# LAMTOR5 minibinder: interface notes, swap by swap

The target is Late endosomal/lysosomal adaptor and MAPK and MTOR activator 5 (LAMTOR5) from Caenorhabditis, a small subunit of the Ragulator complex on lysosomes. The structures and the binding outcomes on this page are all computed; nothing here has been measured in a laboratory.

Target: MEAKLNQNIQKMMTHVGANGVCVADINGLPMISKGNLDSRIAASSTLMMSDARNFSNSTKNENPIITLHSTNGSKLTIVNKLGETVTLHSK

Starting binder, 69 residues: SKESEKLKRKIIRNFLDMIDEYEKNNYMIEAFGLEDGNSKITLIVEYSSGVVLRPIITLDDFKEVKEEN

Folding the sequences together gives this model.
């Protein structure tokens, strides 16, 4: 299970060109981190996703995409995949 | 709208908390160019029906939001 998850995460990082990833479970606990992101961001990323979902009653079942993009080209992307919060850093 | 601004402030606060946990010498601060305080960060929240938020925010704006807390 863990080895297959690591392989899938590495494939995703290579495919999208990510420099770091953190995956959090539904409760905001870290499951895996790689690259320049570590497990300490899991809770914050999960809260951001929860806040985006709770924006209104019509959005509570949505899986929004949250992007924080710096003028220096760095980007933090937060998505939900199968109930897990995935955070990616890319440039 | 007031609801959109409320969401923006919540997400920005959580992003600032993430940066604070990483300390100033952390790669995240350097990667986002925040050490000089001149970087601007665009927050985009995209739902299946469309884009909800797209503000341009500086680090100084983030610090003022946190101080108002």
């Amino acid at each position: 299970m863990e080895a297959k998850l690591n392989q899938n995460i590495q494939k995703m990082m290579t495919h999208v060109g990510a420099n770091g990833v953190c995956v959090a479970d539904i409760n905001g606990l870290p499951m895996i981190s790689k690259g320049n992101l570590d497990s300490r961001i899991a809770a914050s990323s999960t809260l951001m996703m929860s806040d985006a979902r709770n924006f209104s009653n019509s959005t509570k079942n949505e899986n929004p995409i949250i992007t924080l993009h710096s003028t220096n080209g760095s980007k933090l992307t937060i998505v939900n995949k199968l109930g897990e919060t995935v955070t990616l850093h890319s440039k | 709208s007031k609801e959109s601004e409320k969401l923006k402030r919540k997400i920005i606060r959580n992003f600032l908390d993430m940066i604070d946990e990483y300390e100033k010498n952390n790669y995240m601060i350097e990667a986002f160019g925040l050490e000089d305080g001149n970087s601007k960060i665009t927050l985009i929240v995209e739902y299946s029906s469309g884009v909800v938020l797209r503000p341009i925010i500086t680090l100084d704006d983030f610090k003022e939001v946190k101080e108002e807390n």

## The starting design and how it sits

In the model, the binder's first helix lies along a target helix. Its Leu7, Ile11, Asn14, Phe15 and Met18 face target residues from Ile41 to Phe55, with Phe15 and Met18 also reaching the target's Leu76. Binder strand 1, residues 41 to 47, pairs through its backbone with the target strand holding Ile65, Thr67 and His69. Tyr47 ends that strand in a pocket formed by the target's Ala52, Phe55, Thr59, Glu62 and Pro64. On helix 2, Phe32 sits among the target's Ser70, Ser74, Lys75, Leu76 and His89.

Each round below swaps residues in the parent, the best design so far.

## Round 1: p.Ile11Trp/p.Ile44Gln

Ile11, on helix 1, rests against the target's Met48. Ile44, mid-strand, pairs backbone to backbone with the target's Thr67. The double swap is predicted to be harmful, and the parent stays. Trp11 keeps Met48 and adds the target's Ala52, while Gln44 keeps its pairing. Nearby, Asn14 loses the target's Leu47 and Phe32 loses Lys75. A bulkier residue 11 may disturb its neighbours, but the contacts don't settle which swap costs more.

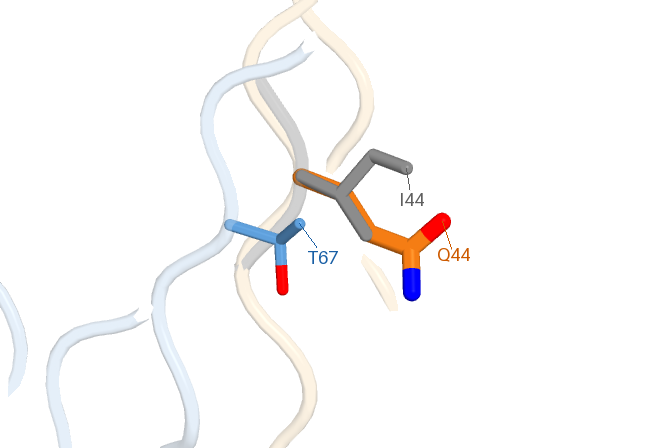
Close-up of p.Ile44Gln, with the old side chain in gray, the new one in orange and the target's Thr67 in blue. Here and below, any dashes link polar atoms that lie close in one sampled model; the text goes by what most predictions agree on, which may be fewer bonds.

## Round 2: p.Ile11Ala/p.Glu46His

Ile11 again gives up its place against the target's Met48, this time to a much smaller residue. Glu46, on strand 1, pairs through its backbone with the target's Ile65. Together the swaps are predicted to diminish binding severely, so the parent is kept. The model finds no dependable placement for the variant, leaving no new contacts to read. Alanine offers less greasy surface to Met48, which may contribute; the part played by His46 is unclear.

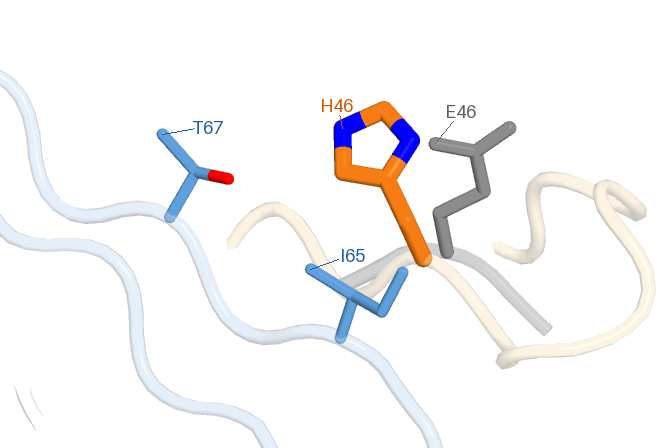
Close-up of p.Glu46His near the target's Ile65 and Thr67.

## Round 3: p.Leu7Met/p.Ile41Glu

Leu7, near the start of helix 1, nestles against the target's Asp51, Ala52 and Phe55. Ile41, opening strand 1, covers the target's Leu68 and Ser70. This pair underperforms the parent in silico by a wide margin and is dropped. The predicted complex loses its definite arrangement. A likely factor is Glu41, which would put a charge against greasy Leu68, though Met7 cannot be cleared.

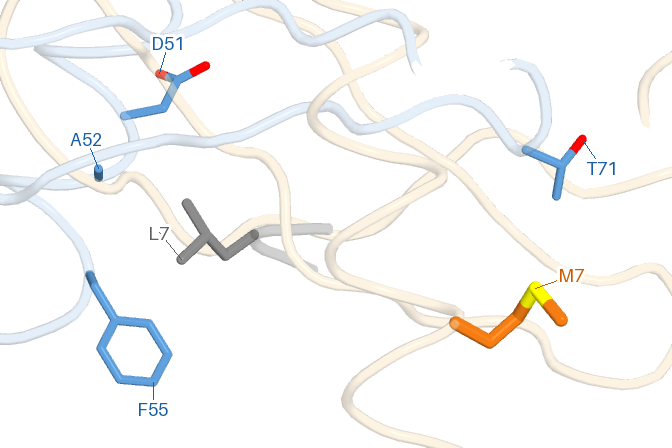
Close-up of p.Leu7Met, laid onto the earlier design's pose, with the target's Asp51, Ala52, Phe55 and Thr71.

## Round 4: p.Lys10Ala/p.Ala31Val

Lys10, on helix 1, lies against the target's Asp51. Ala31, on helix 2, makes backbone hydrogen bonds to the target's Asn72 and Ser74. The combination is predicted to be neutral, and the parent remains. Ala10 still touches Asp51. Val31 keeps the Ser74 bond, trades Asn72 for His89, and gains contact with the target's Asn36 and His89. These small exchanges probably offset each other.

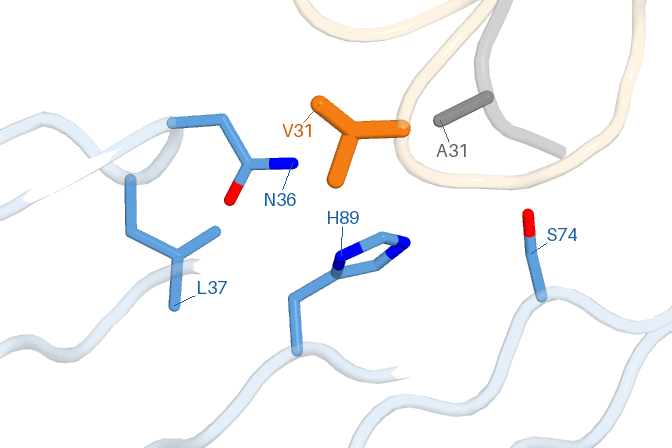
Close-up of p.Ala31Val beside the target's Asn36, Leu37, Ser74 and His89.

## Round 5: p.Phe15Met/p.Tyr47Ala

Phe15, in the middle of helix 1, fills a greasy patch made by the target's Met48, Leu68 and Leu76. Tyr47 hydrogen-bonds through its side chain to the backbone of the target's Ala52 and fills the pocket around it. Swapping both is predicted to be strongly deleterious, and the parent holds. No reliable pose emerges. The variant gives up two aromatic rings and the tyrosine's hydroxyl, a plausible cause that can't be divided between the two positions.

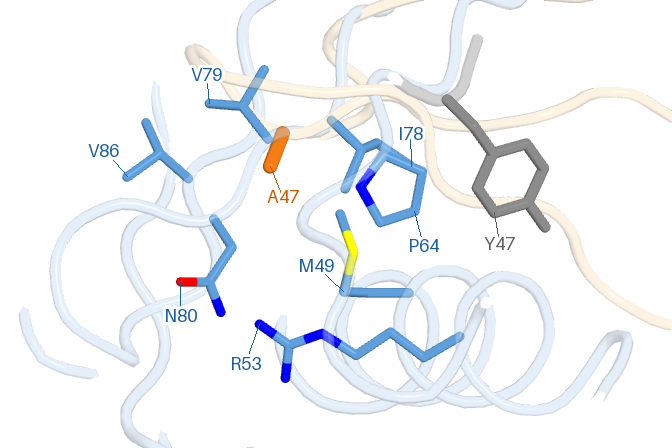
Close-up of p.Tyr47Ala, laid onto the earlier design's pose, with target residues including Met49, Arg53, Pro64 and Val86.

## Round 6: p.Phe32Met/p.Glu46Gly

Phe32 packs among the target's Ser70, Ser74, Lys75, Leu76 and His89, and its backbone bonds to Ser70. Glu46 contributes its backbone pairing with Ile65. In silico the variant falls far short of the parent, which carries on. Its binding arrangement is no longer defined. Losing the ring at 32 may matter, while glycine could loosen the strand at 46; the two effects are not separated.

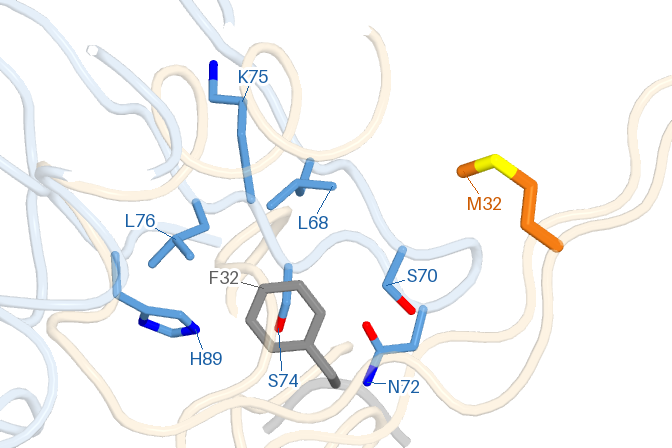
Close-up of p.Phe32Met, laid onto the earlier design's pose, with the target's Leu68, Ser70, Asn72, Ser74, Lys75, Leu76 and His89.

## Round 7: p.Lys40Arg/p.Thr42Glu

Lys40, just before strand 1, bonds through its backbone to the target's Thr71. Thr42 pairs the same way with the target's His69. The swaps are predicted to be harmless but no gain, so the parent is unchanged. Both backbone links survive, and Arg40 also lies against Thr71. Since the strand pairing uses backbone atoms, it probably tolerates these new side chains.

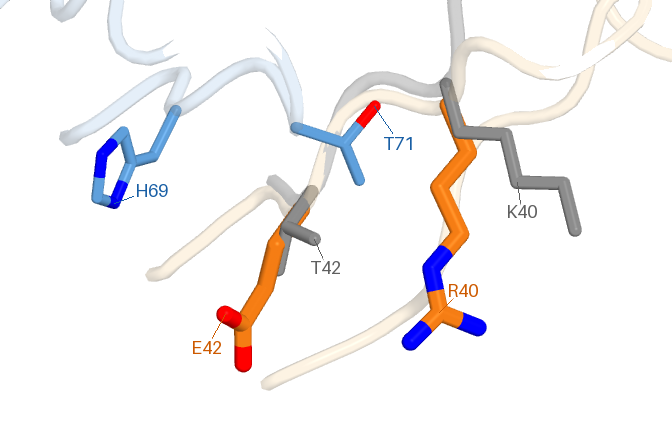
Close-up of p.Lys40Arg and p.Thr42Glu with the target's His69 and Thr71.

## Round 8: p.Phe15Tyr/p.Tyr47Phe/p.Val52Ile

Phe15 and Tyr47 hold the greasy patch and the Ala52 pocket described above. Val52, on strand 2, touches the target's Phe55. The triple swap is predicted to diminish binding, and the parent stands. Tyr15 keeps only the target's Leu68, and Ile52 has no lasting contact. Phe47 retains Phe55, Glu62 and Pro64 but loses Ala52 and Thr59. Without a hydroxyl it cannot make the old hydrogen bond, which probably accounts for part of the loss.

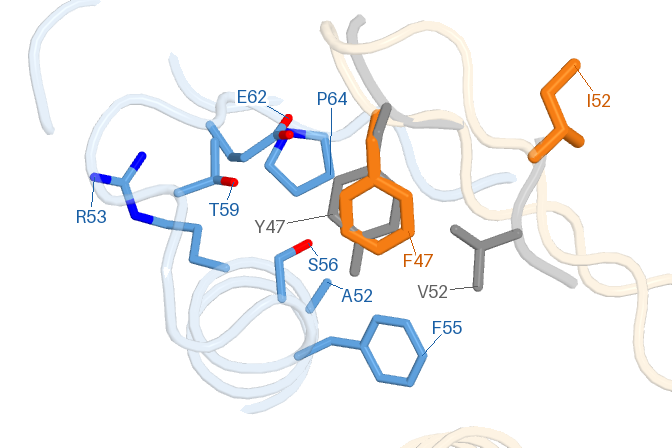
Close-up of p.Tyr47Phe and p.Val52Ile with the target's Ala52, Arg53, Phe55, Ser56, Thr59, Glu62 and Pro64.

## Round 9: p.Phe32Leu/p.Gly33Lys/p.Tyr47Phe

Phe32 and Tyr47 again leave their pockets, and Gly33, in the loop after helix 2, has only a light brush with the target's Asn72. The variant is predicted to be much weaker than the parent, which is retained. The model cannot place it with any certainty. Leucine is greasy but has no ring, so lost aromatic packing at 32 is one possible reason among three swaps.

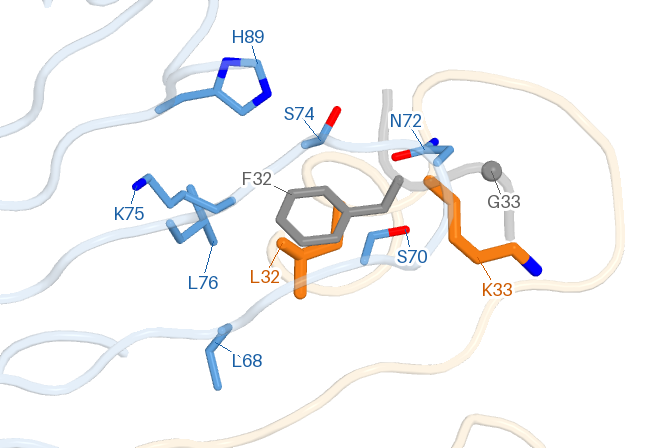
Close-up of p.Phe32Leu and p.Gly33Lys with the target's Leu68, Ser70, Asn72, Ser74, Lys75, Leu76 and His89.

## Round 10: p.Glu21Ile/p.Tyr47Glu

Glu21, near the end of helix 1, only grazes the target's Arg40. Tyr47 still occupies the pocket beside the target's Glu62. This pair is predicted to be severely harmful, leaving the parent in place. The interface has no trustworthy pose. Glu47 would bring a negative charge towards Glu62, a likely problem, but the share due to Ile21 is unknown.

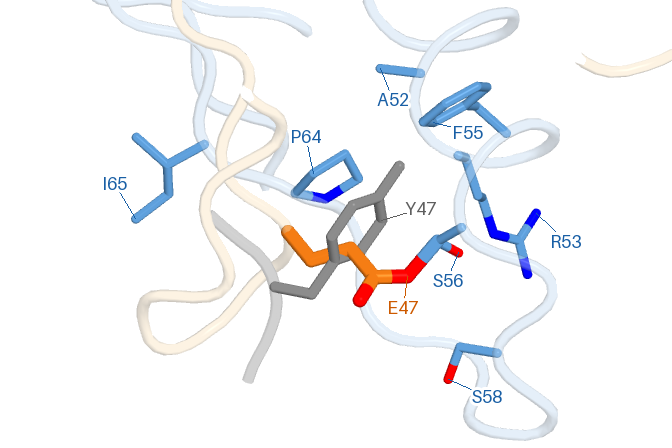
Close-up of p.Tyr47Glu with the target's Ala52, Arg53, Phe55, Ser56, Ser58, Pro64 and Ile65.

## Round 11: p.Glu21Ala/p.Thr42Leu

Glu21 has its slight contact with the target's Arg40, and Thr42 its backbone pairing with His69. The double swap outperforms the parent in silico and becomes the new parent. Ala21 now rests more firmly on Arg40, and Leu42 keeps the pairing. Elsewhere, Met18 reaches the target's Met48, Tyr27 hydrogen-bonds to Asn36, and Leu53 meets Phe55. These additions may explain the gain, though neither swap can be credited alone.

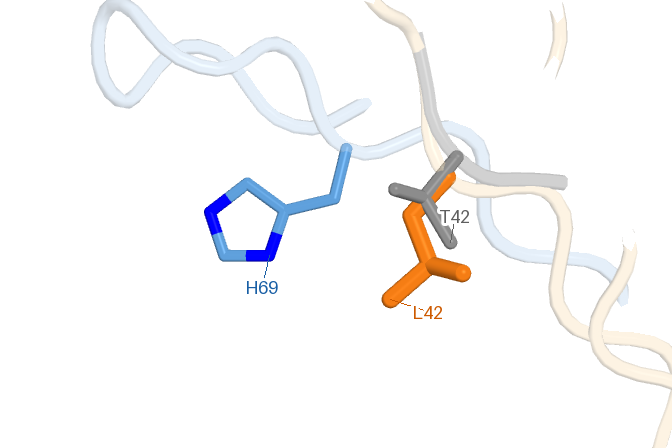
Close-up of p.Thr42Leu with the target's His69.

## Round 12: p.Phe32Lys/p.Leu42Lys/p.Tyr47Phe

In the current parent, Phe32 also touches the target's Leu68. Leu42 pairs through its backbone with His69, and Tyr47 keeps its pocket and hydrogen bond. The three swaps together are predicted to be profoundly deleterious, so the parent survives. No stable binding mode is found. Lys32 replaces a ring with a positive charge close to the target's Lys75, which is probably unfavorable; the other swaps may add to the damage.

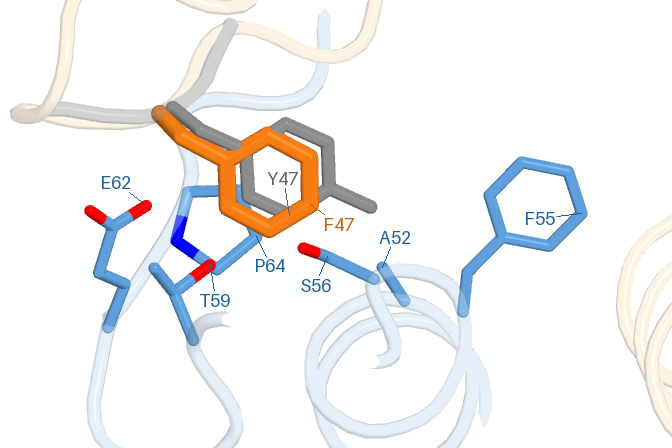
Close-up of p.Tyr47Phe with the target's Ala52, Phe55, Ser56, Thr59, Glu62 and Pro64.

## Round 13: p.Asn14Arg/p.Glu46Leu

Asn14, on helix 1, packs against the target's Leu47 and Met48 and hydrogen-bonds to Asp51. Glu46 supplies its usual backbone link to Ile65. The variant is predicted to lose most of the parent's advantage, and the parent goes forward unchanged. Its pose is not well determined. Arginine is much larger than asparagine and may not fit the same spot, but Leu46 could also be involved.

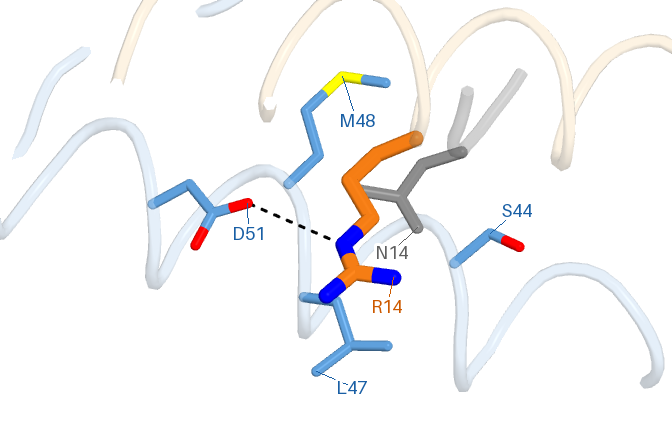
Close-up of p.Asn14Arg with the target's Ser44, Leu47, Met48 and Asp51.

## Round 14: p.Ser4Glu/p.Tyr22Gln

Ser4, at the start of helix 1, lightly touches the target's Phe55. Tyr22, in the loop after that helix, uses its side chain to hydrogen-bond to the backbone of the target's Asn36 and also packs on Asp38. The pair is predicted to boost binding, and both swaps join the parent. Glu4 still makes only light contact. Gln22 keeps the hydrogen bond and Asp38 while adding the target's Ile41. Ser39 gains a bond to Asn72 as Ala31 loses one. Glutamine's polar side chain seems well suited here.

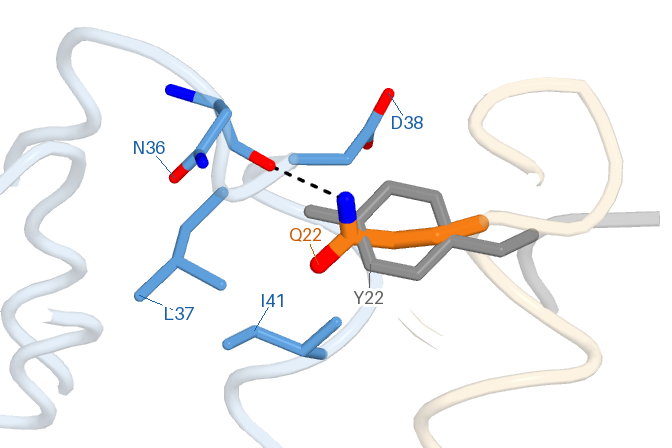
Close-up of p.Tyr22Gln with the target's Asn36, Leu37, Asp38 and Ile41.

## Round 15: p.Leu7Phe/p.Ile11Val/p.Met28Thr

Leu7 and Ile11 hold their helix 1 positions against the target's Asp51, Ala52 and Phe55, and Met48, respectively. Met28, on helix 2, has slight contact with the target's Leu37 and His89. The combination is predicted to be deleterious, and the parent is kept. Phe7 and Val11 preserve their main contacts, while Thr28 shifts to a faint touch on Asn36. Asn14 loses Leu47, and Tyr47 loses Phe55. The smaller Val11 and Thr28 may pack less fully, but the contacts give no complete answer.

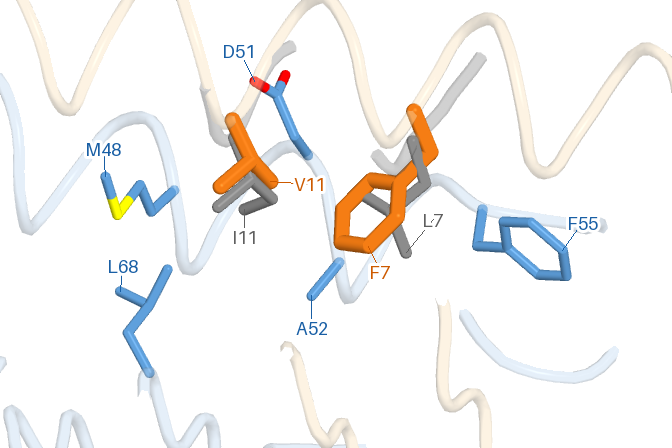
Close-up of p.Leu7Phe and p.Ile11Val with the target's Met48, Asp51, Ala52, Phe55 and Leu68.

## Round 16: p.Gln22Asn/p.Ala31Leu/p.Tyr47Asp

Gln22 hydrogen-bonds to the backbone of Asn36, Ala31 sits lightly by the target's Ser70, Asn72 and Ser74, and Tyr47 fills its pocket. The triple swap underperforms dramatically in silico, and the parent remains. Asn22 loses its hydrogen bond. Leu31 gains backbone bonds to Asn72 and Ser74 and contact with His89. Asp47 bonds to the target's Ser56 and Asn57 but lies near Glu62, where like charges probably repel. Even a new salt bridge from Lys10 to Asp51 does not rescue the prediction.

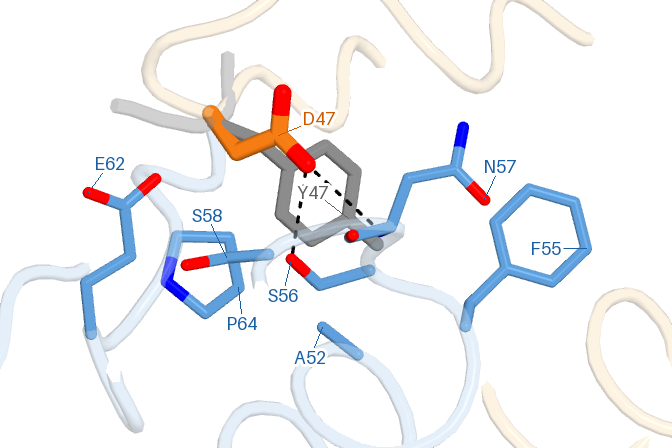
Close-up of p.Tyr47Asp with the target's Ala52, Phe55, Ser56, Asn57, Ser58, Glu62 and Pro64.

## Round 17: p.Met28Leu/p.Gly37Pro/p.Lys40Arg

Met28 lightly meets the target's Leu37 and His89. Gly37, in the loop before strand 1, has no steady target contact, and Lys40 holds Thr71 through its backbone. The three swaps are predicted to be beneficial and enter the parent together. Leu28 keeps a faint touch on Leu37, while Pro37 remains clear of the target. Arg40 keeps the backbone bonds and adds packing on Thr71. Proline may stiffen the loop, but the contacts do not show which swap matters most.

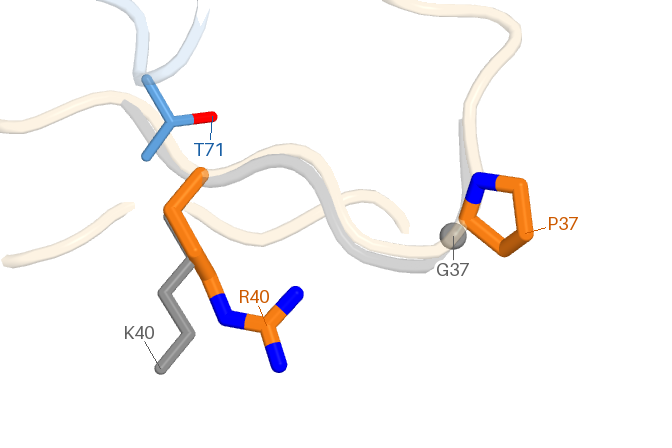
Close-up of p.Lys40Arg and p.Gly37Pro with the target's Thr71.

## The final design

The last parent is the overall best, and it is predicted to bind far better than the starting design. It carries p.Ser4Glu/p.Glu21Ala/p.Tyr22Gln/p.Met28Leu/p.Gly37Pro/p.Lys40Arg/p.Thr42Leu.

Final binder: SKEEEKLKRKIIRNFLDMIDAQEKNNYLIEAFGLEDPNSRILLIVEYSSGVVLRPIITLDDFKEVKEEN

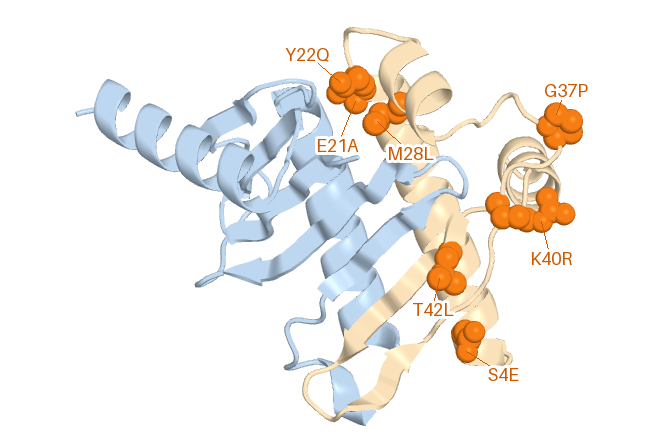
The whole final complex, with the target in pale blue, the binder in pale orange and the side chains that differ from the start as orange spheres.

## What this target wants from a binder

The predictions favor a greasy helix 1 face against the target's Met48, Ala52, Phe55 and Leu76. Leucine at 7, isoleucine at 11 and phenylalanine at 15 outlast every replacement tried, although each was tested alongside other swaps. Asn14 adds a polar link to Asp51, and its one replacement, arginine, appears in a failed pair.

Two aromatic positions stand out. Phe32 suits the pocket near Leu76 and His89; methionine, leucine and lysine all appear in variants predicted to be much worse. Tyr47 combines a ring with a hydrogen bond to Ala52's backbone. Alanine, phenylalanine, glutamate and aspartate all lose in company, and acids there face Glu62.

Strand 1 wants its backbone pairing preserved. Position 41 favors a greasy residue over glutamate. Position 42 is more flexible: leucine belongs to a helpful pair and glutamate to a neutral one, while lysine appears only in a failed triple. Glu46 is best left alone, though the contacts don't explain why its replacements fare badly.

At the edges, the predictions favor glutamine at 22, alanine at 21 and arginine at 40, each as part of a successful combination. The advice is to keep the two aromatic anchors and the helix's greasy face, avoid placing acids near Glu62, and look for gains around the rim.